# Designing a nanobody against a Bradyrhizobium response regulator

The target was a response regulator from Bradyrhizobium, possibly a single domain of it.

Target sequence: MTLSIFLVEDEAVIRMMIADMVESLGHQIAAEAGDIDPALELARSAAFDFAIIDMNLHGLMSFPIADAIAARHIPFIFASGYDSARAADRHQKVLVLQKPFTIDRLQSAIHEAVQAQRN

Starting nanobody, numbered sequentially along the chain: QVQLVESGGGLVQAGGSLRLSCAASGYTSTIRIMGWFRQAPGKEREGVAAMRSRSGETLYADSVKGRFTISRDKGKNTVYLQMDSLKPEDTATYYCAALEIGPTLSSRIHWGQGTQVTVSS

Predicted structure:
């Protein structure tokens, strides 16, 4: 199954690395963003099947982006350096993938998130 | 196992240049991206420049575009960071990094030990 993925990550080199992992799994990057405002616009309007959202963008939490994606009923996961307590408060059922992660953990997280959305 | 060793750091005056090198030992065709990160005291590590191994495509942080150039040797086991027009804000420990994706879809980011770059006014 090939997903069209929206990727939000403020660190450009890390974003390139995650995109490479996504492509290695046979998925496609539909859109990328590094800042909250462009990410929020894409979250509301762009066509994608799945999203990977860094929890912290330039020191700000990405919850408005996650809210917009959830409102569209599109599955997503968070990537985080370890501040999952805030994700548990608002999006407590959303998988949080701790950075740094391996491609096999990314694959499992995507699969689990897609399956959870269908229930 | 891939190991990365940086060299070329030092003390330089503003406006000067340095060239960093990162020698990869144990390098394999499973390395997908090589790049440079930096970390100033009290700040988080940030990406500076990266290069895809297959295509040679490069990416730069906005703060260094036009001043820094990432390159590699013909063997693809050494990457370089040419740093021109250096500013005091470029003072940091610079780390080489490599993304490896293995044949069983295992992956890892390899880090070097870092090399210090200090830019004085």
């Amino acid at each position: 199954m090939t997903l069209s993925i929206f990727l939000v990550e403020d660190e450009a080199v890390i974003r390139m690395m995650i995109a490479d992992m996504v492509e290695s799994l046979g998925h496609q990057i539909a859109a990328e963003a590094g800042d909250i405002d462009p990410a929020l616009e894409l979250a509301r309007s762009a066509a994608f099947d799945f999203a990977i959202i860094d929890m912290n963008l330039h020191g700000l939490m990405s919850f408005p982006i996650a809210d917009a994606i959830a409102a569209r009923h599109i599955p997503f996961i968070f990537a985080s350096g370890y501040d999952s307590a805030r994700a548990a408060d608002r999006h407590q059922k959303v998988l949080v993938l701790q950075k740094p992660f391996t491609i096999d953990r990314l694959q499992s997280a995507i699969h689990e998130a897609v399956q959870a959305q269908r229930n | 196992q891939v190991q990365l060793v940086e060299s070329g750091g030092g003390l330089v005056q503003a406006g000067g240049s340095l060239r960093l090198s990162c020698a990869a030992s144990g390098y394999t065709s499973t390395i997908r991206i090589m790049g440079w990160f930096r970390q100033a005291p009290g700040k988080e590590r940030e990406g500076v420049a990266a290069m895809r191994s297959r295509s040679g495509e490069t990416l730069y942080a906005d703060s260094v575009k036009g001043r820094f150039t990432i390159s590699r040797d013909k063997g693809k086991n050494t990457v370089y960071l040419q740093m021109d027009s250096l500013k005091p804000e470029d003072t940091a420990t610079y780390y080489c990094a490599a993304l490896e994706i293995g044949p069983t879809l295992s992956s890892r980011i390899h880090w070097g030990q870092g090399t210090q770059v200090t830019v004085s006014s």

All structures here were computer models, and the binding outcomes were predicted from them rather than measured.

## The arginines and the CDR3 loop

We began with R32M, which was predicted to impair binding. In CDR1, the binder's Arg32 had packed against the target's Asp20, formed a salt bridge with it and hydrogen-bonded to Ser24. Methionine is long but uncharged, a poor substitute for those polar interactions, and the model could no longer place the nanobody confidently. The start remained the working design.

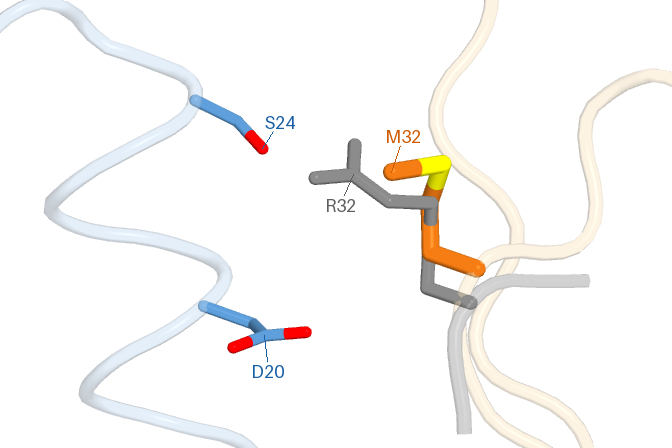
R32M near the target's Asp20 and Ser24, with the old side chain gray, the new one orange and target residues blue. Each close-up shows one of several predicted models, with close polar atoms joined by dashes; the text counts only contacts that most of the models share.

L99A/I101G also gave a predicted loss. In CDR3, Leu99 had rested on the target's Met17, and Ile101 on its Met21 and Ile103. Cutting both side chains back left no reliable pose, probably because it removed so much hydrophobic surface.

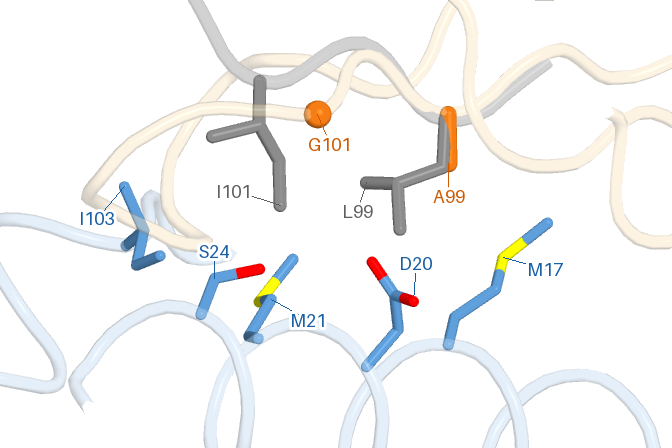
L99A/I101G laid onto the earlier design's pose, with the target's Met17, Asp20, Met21, Ser24 and Ile103.

R52L/S106T scored below the working design. Arg52, in CDR2, had lain against the target's Met16 and paired with Asp20, while the binder's Ser106 only grazed the target's Ile103. The new pose was uncertain. Leucine cannot form a salt bridge, which made it the likelier cause, although the mutations were not separated.

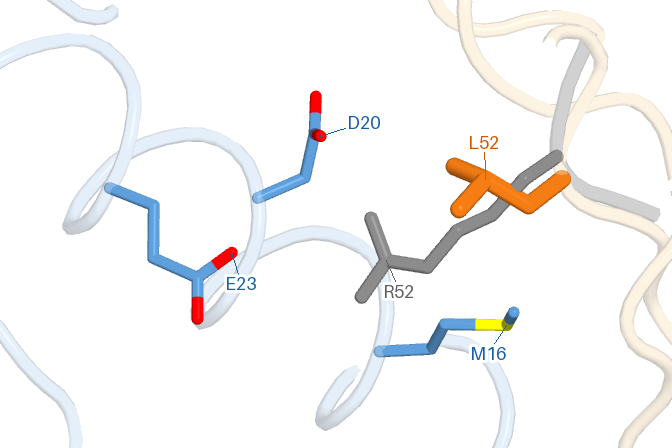
R52L with the target's Met16, Asp20 and Glu23.

With R32Y/S107L, predicted binding was reduced. Tyrosine removed Arg32's charge. In CDR3, Ser107 had packed on the target's Thr102 and Ile103 and hydrogen-bonded to the Ile103 backbone, and leucine has no hydroxyl to offer there. Either change might explain why no dependable pose emerged, and we kept the starting design.

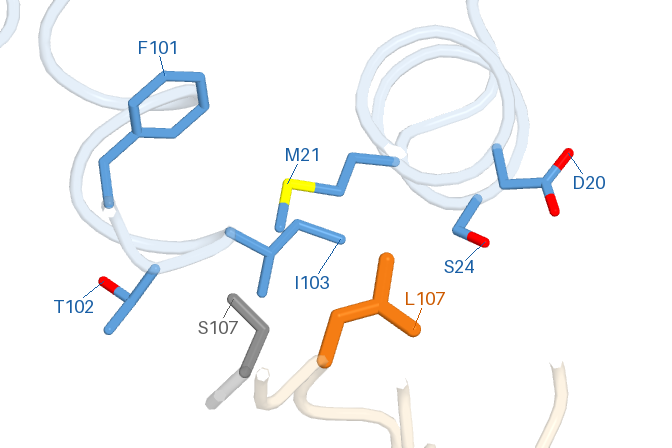
S107L with the target's Asp20, Met21, Ser24, Phe101, Thr102 and Ile103.

## Around the target's methionines

I33V/G102T brought a large predicted gain. In CDR1, Val33 covered the same target residues as isoleucine had: Met16, Met17 and Asp20. The binder's position 102, in CDR3, had no steady contact before or after. The new packing appeared elsewhere, with the binder's Glu57 reaching Met16 and its Leu99 reaching Met21. A smaller residue at 33 may have allowed a closer fit, or threonine may have stiffened the loop. Both mutations entered the working design.

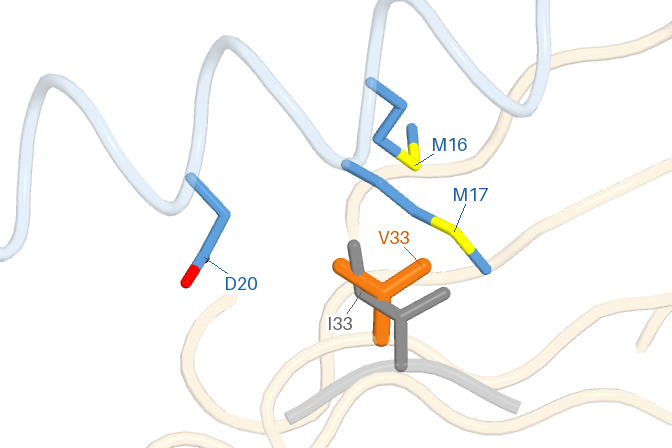
I33V with the target's Met16, Met17 and Asp20.

L59Y was predicted to weaken binding sharply. This CDR2 position still packed on the target's Ala12 and Met16, but the binder's Glu57 lost its contact with Met16. The aromatic ring was perhaps too bulky to let the loop lie close, so leucine stayed.

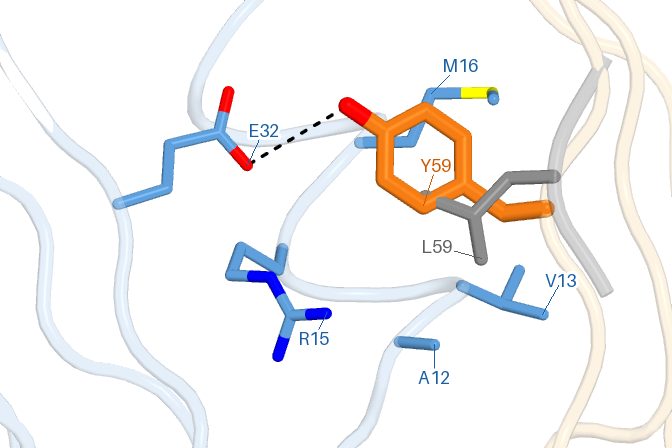
L59Y with the target's Ala12, Val13, Arg15, Met16 and Glu32.

I101V/S106H scored far below the working design. Where Ile101 had packed on the target's Met21 and Ile103, the shorter valine merely brushed Asp20 and Ile103. At the binder's position 106, histidine traded a glancing contact with the target's Ile103 for one with Asp104. Lost hydrophobic reach was a plausible cause, though histidine may have contributed.

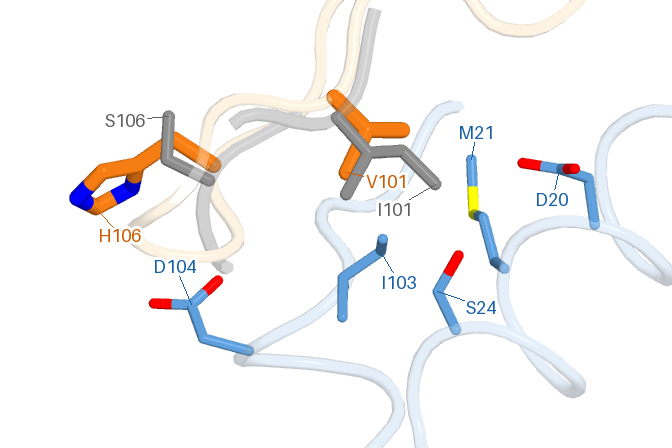
I101V/S106H with the target's Asp20, Met21, Ser24, Ile103 and Asp104.

For A50L, the predicted loss was large. Ala50, in CDR2, had set its methyl group against the target's Val13, and with leucine the model found no convincing pose. There was apparently little room here, so added hydrophobic bulk probably held the surfaces apart.

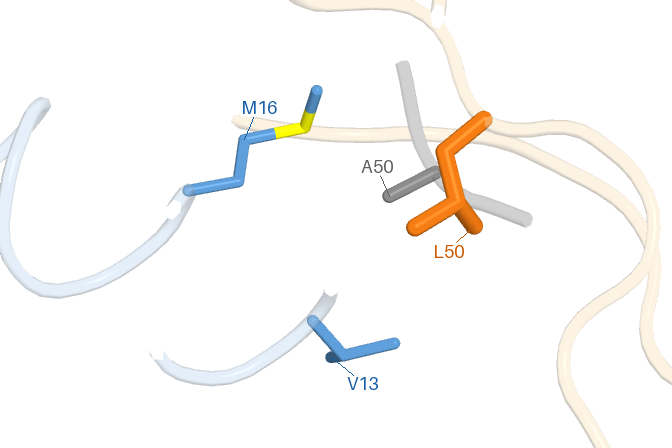
A50L with the target's Val13 and Met16.

R32K/I101L was predicted to impair binding severely. In the working design, Arg32 packed on the target's Asp20, and Ile101 on Met21 and Ile103. Lysine preserved the charge and leucine the size, yet the pose became unreliable. Shape may matter at one or both sites, since lysine lacks arginine's flat guanidinium group and leucine branches farther from the backbone than isoleucine.

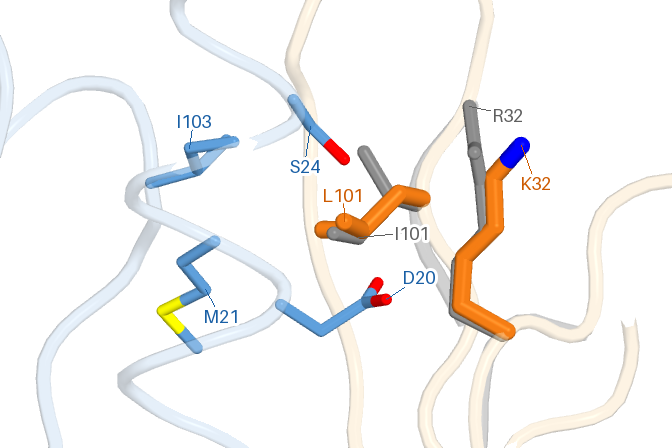
R32K/I101L with the target's Asp20, Met21, Ser24 and Ile103.

## The loops and the rim of the interface

L105G greatly reduced predicted binding. Leu105, in CDR3, had packed on the target's Ile103, whereas glycine only skimmed Ile103 and Asp104. Removing the side chain probably cost both hydrophobic cover and some loop rigidity. The working design stayed as it was.

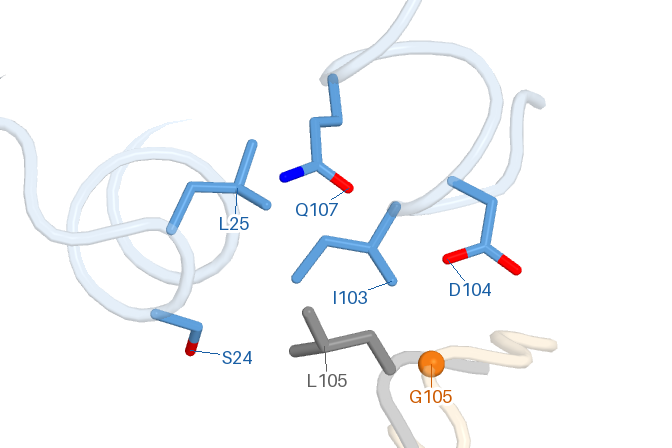
L105G with the target's Ser24, Leu25, Ile103, Asp104 and Gln107.

M34V/T104S was predicted to improve binding. Neither binder position, 34 in CDR1 or 104 in CDR3, touched the target steadily before or after, but the binder's Ile101 now packed on the target's Ser24 as well. The effect was presumably indirect, perhaps through the way the loops were supported. We carried both mutations forward.

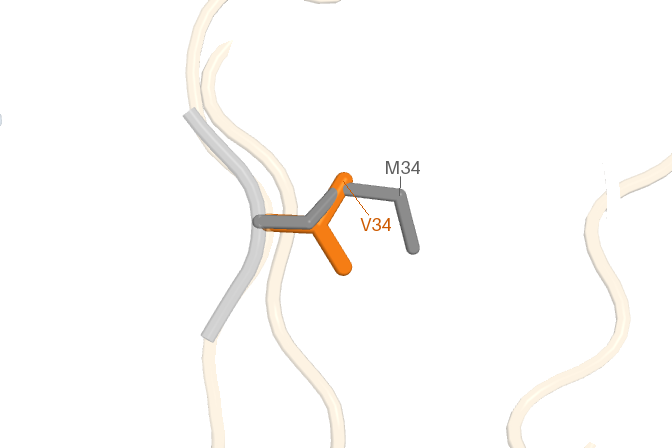
M34V, with no target residue close enough to be drawn.

Predicted binding was much reduced by R52H/S106M. Arg52 now packed on the target's Met16 and formed salt bridges with both Asp20 and Glu23, while the binder's Ser106 still only grazed Ile103. The mutant had no trustworthy pose. Histidine is shorter than arginine and mostly neutral, so it probably could not serve the two acids, although methionine's share was unknown.

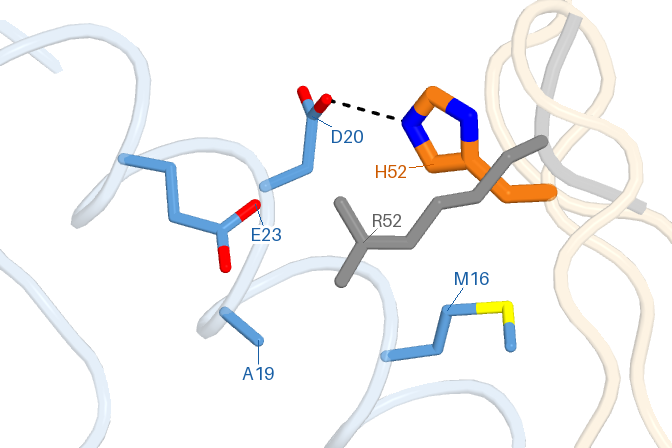
R52H with the target's Met16, Ala19, Asp20 and Glu23.

T30S/T102G produced a large predicted loss. Neither binder position made a steady contact in either form, yet Ile101 came away from the target's Ser24. Restoring glycine right beside Ile101 may have loosened CDR3. That would fit the earlier gain with I33V/G102T, but position 102 was never changed alone.

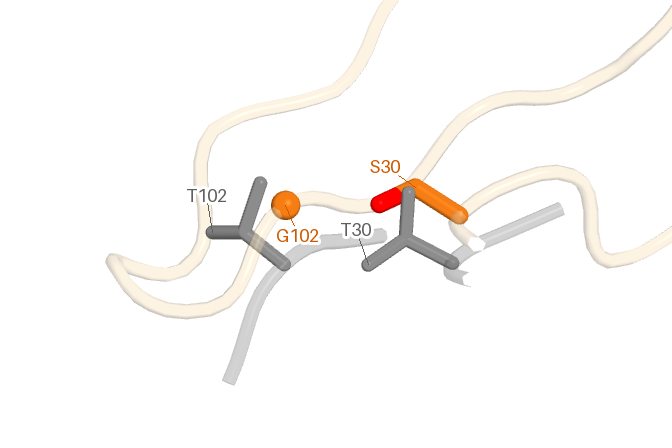
T30S/T102G, with no target residue near enough to be shown.

R52H/S107M scored well below the working design, by a large margin. His52 packed on the target's Met16 and Asp20 and hydrogen-bonded to Asp20, but the salt bridges were gone. Met107 gave up serine's hydrogen bond to the target's Ile103 backbone and lay on Pro100 instead.

The whole pose shifted. The binder's Ala50 gained packing on Met16 and its Leu105 a backbone hydrogen bond with Ile103, but Val33, Glu57 and Leu99 parted from the target's Asp20, Met16 and Met21, respectively. The binder's Asp62 also came close to the like-charged Asp35 of the target. The original polar contacts had probably helped keep the surfaces aligned, and we retained Arg52 and Ser107.

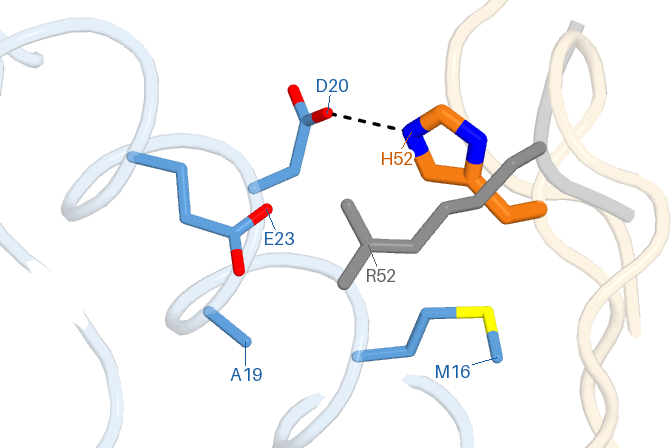
R52H beside the target's Met16, Ala19, Asp20 and Glu23.

## CDR2 and its neighbours

L59V was predicted to strengthen binding. Valine packed on the target's Ala12, Val13 and Met16, just as leucine did by this stage. Elsewhere, the framework residue Phe37 gained the target's Met17, while the binder's Ile109 lost Met17 and its Leu105 stopped packing on Ile103. Together with the tyrosine result, this suggested that a compact side chain at 59 seated the nanobody better. Val59 joined the working design.

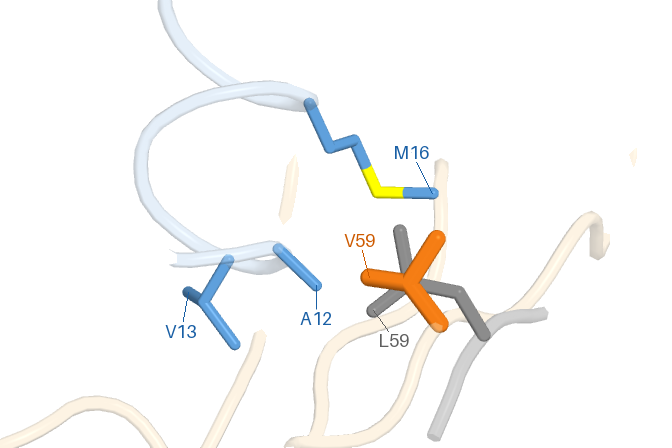
L59V with the target's Ala12, Val13 and Met16.

T30S/V59L gave a predicted loss. The binder's position 30 again made no steady contact. Leu59 kept the target's Ala12 and Met16 but lost Val13, and the binder's Phe37 withdrew from Met17. This agreed with a preference for valine, though serine may have played a part, and neither mutation was kept.

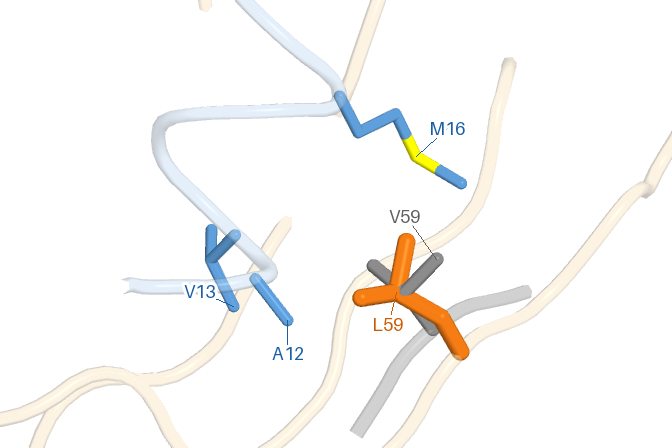
V59L with the target's Ala12, Val13 and Met16.

With E57D/L105M, predicted binding was essentially unchanged. Glu57 had packed on the target's Met16, which the shorter aspartate only brushed. Leu105 by now made just light contact with the target's Ser24, Leu25, Ile103, Asp104 and Gln107, and methionine grazed all of those except Gln107. These positions seemed to tolerate similar side chains, unless the two effects cancelled. We left the working design alone.

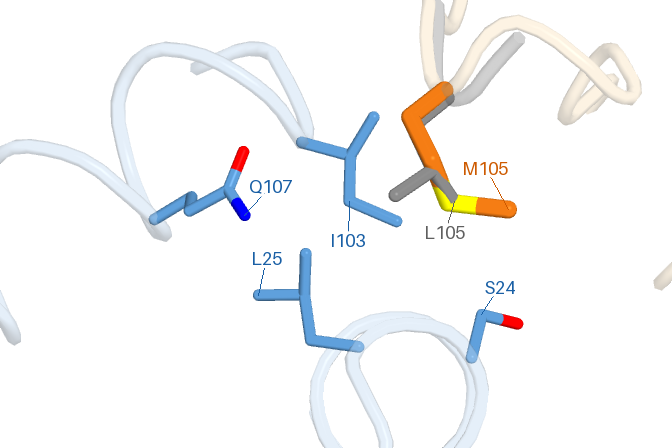
L105M with the target's Ser24, Leu25, Ile103 and Gln107.

R52F was predicted to weaken binding greatly. Phenylalanine packed on the target's Met16 and Asp20 but could not replace the salt bridges to Asp20 and Glu23. The binder's Gly47 also lost its backbone hydrogen bond to the target's Glu11, and Glu57 came off Met16. Made alone, this mutation gave the clearest sign that packing at 52 could not substitute for arginine's charge and reach.

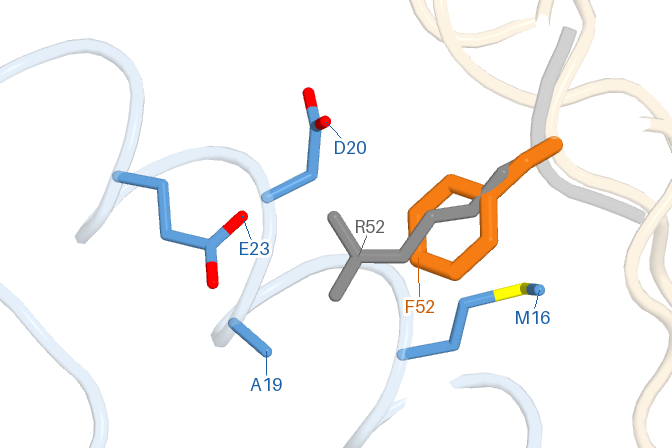
R52F with the target's Met16, Ala19, Asp20 and Glu23.

## What the target wants from a binder

The best design carried I33V/M34V/L59V/G102T/T104S. It scored far above the start in predicted binding, and its interface was modelled with confidence.

Final nanobody: QVQLVESGGGLVQAGGSLRLSCAASGYTSTIRVVGWFRQAPGKEREGVAAMRSRSGETVYADSVKGRFTISRDKGKNTVYLQMDSLKPEDTATYYCAALEITPSLSSRIHWGQGTQVTVSS

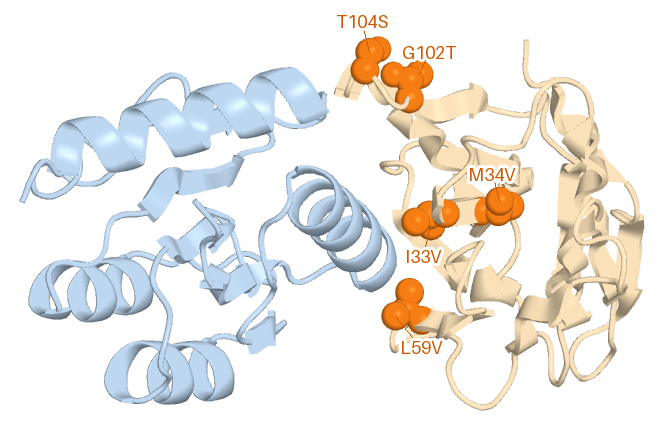
The final complex, with the target pale blue, the binder pale orange and side chains that differ from the start as orange spheres.

The predictions favored close nonpolar packing on the target's helical face. The binder's Val33 covered Met16 and Met17, Phe37 covered Val13, Ile14 and Met17, and Leu99 and Ile101 extended the packing to Met21 and Ile103. Positions 50 and 59, facing Val13, did best with compact side chains, alanine and valine.

Around that core, the models favored arginine at binder position 52, paired with the target's Asp20 and Glu23, and at 32, engaging Asp20 and Ser24. Hydrogen bonds from the binder's Ser107 to the target's Ile103 backbone and from the Gly47 backbone to Glu11 completed the interface. Val34, Thr102 and Ser104 of the binder arrived in improved designs without steady contacts, though their individual roles remained unresolved.

The predictions argued against bulk at 50 or 59, loss of either arginine, and glycine at 105. More tentatively, because those mutations came in pairs, they also disfavored shortening Leu99 or Ile101, returning 102 to glycine, or replacing Ser107 with a large hydrophobic residue.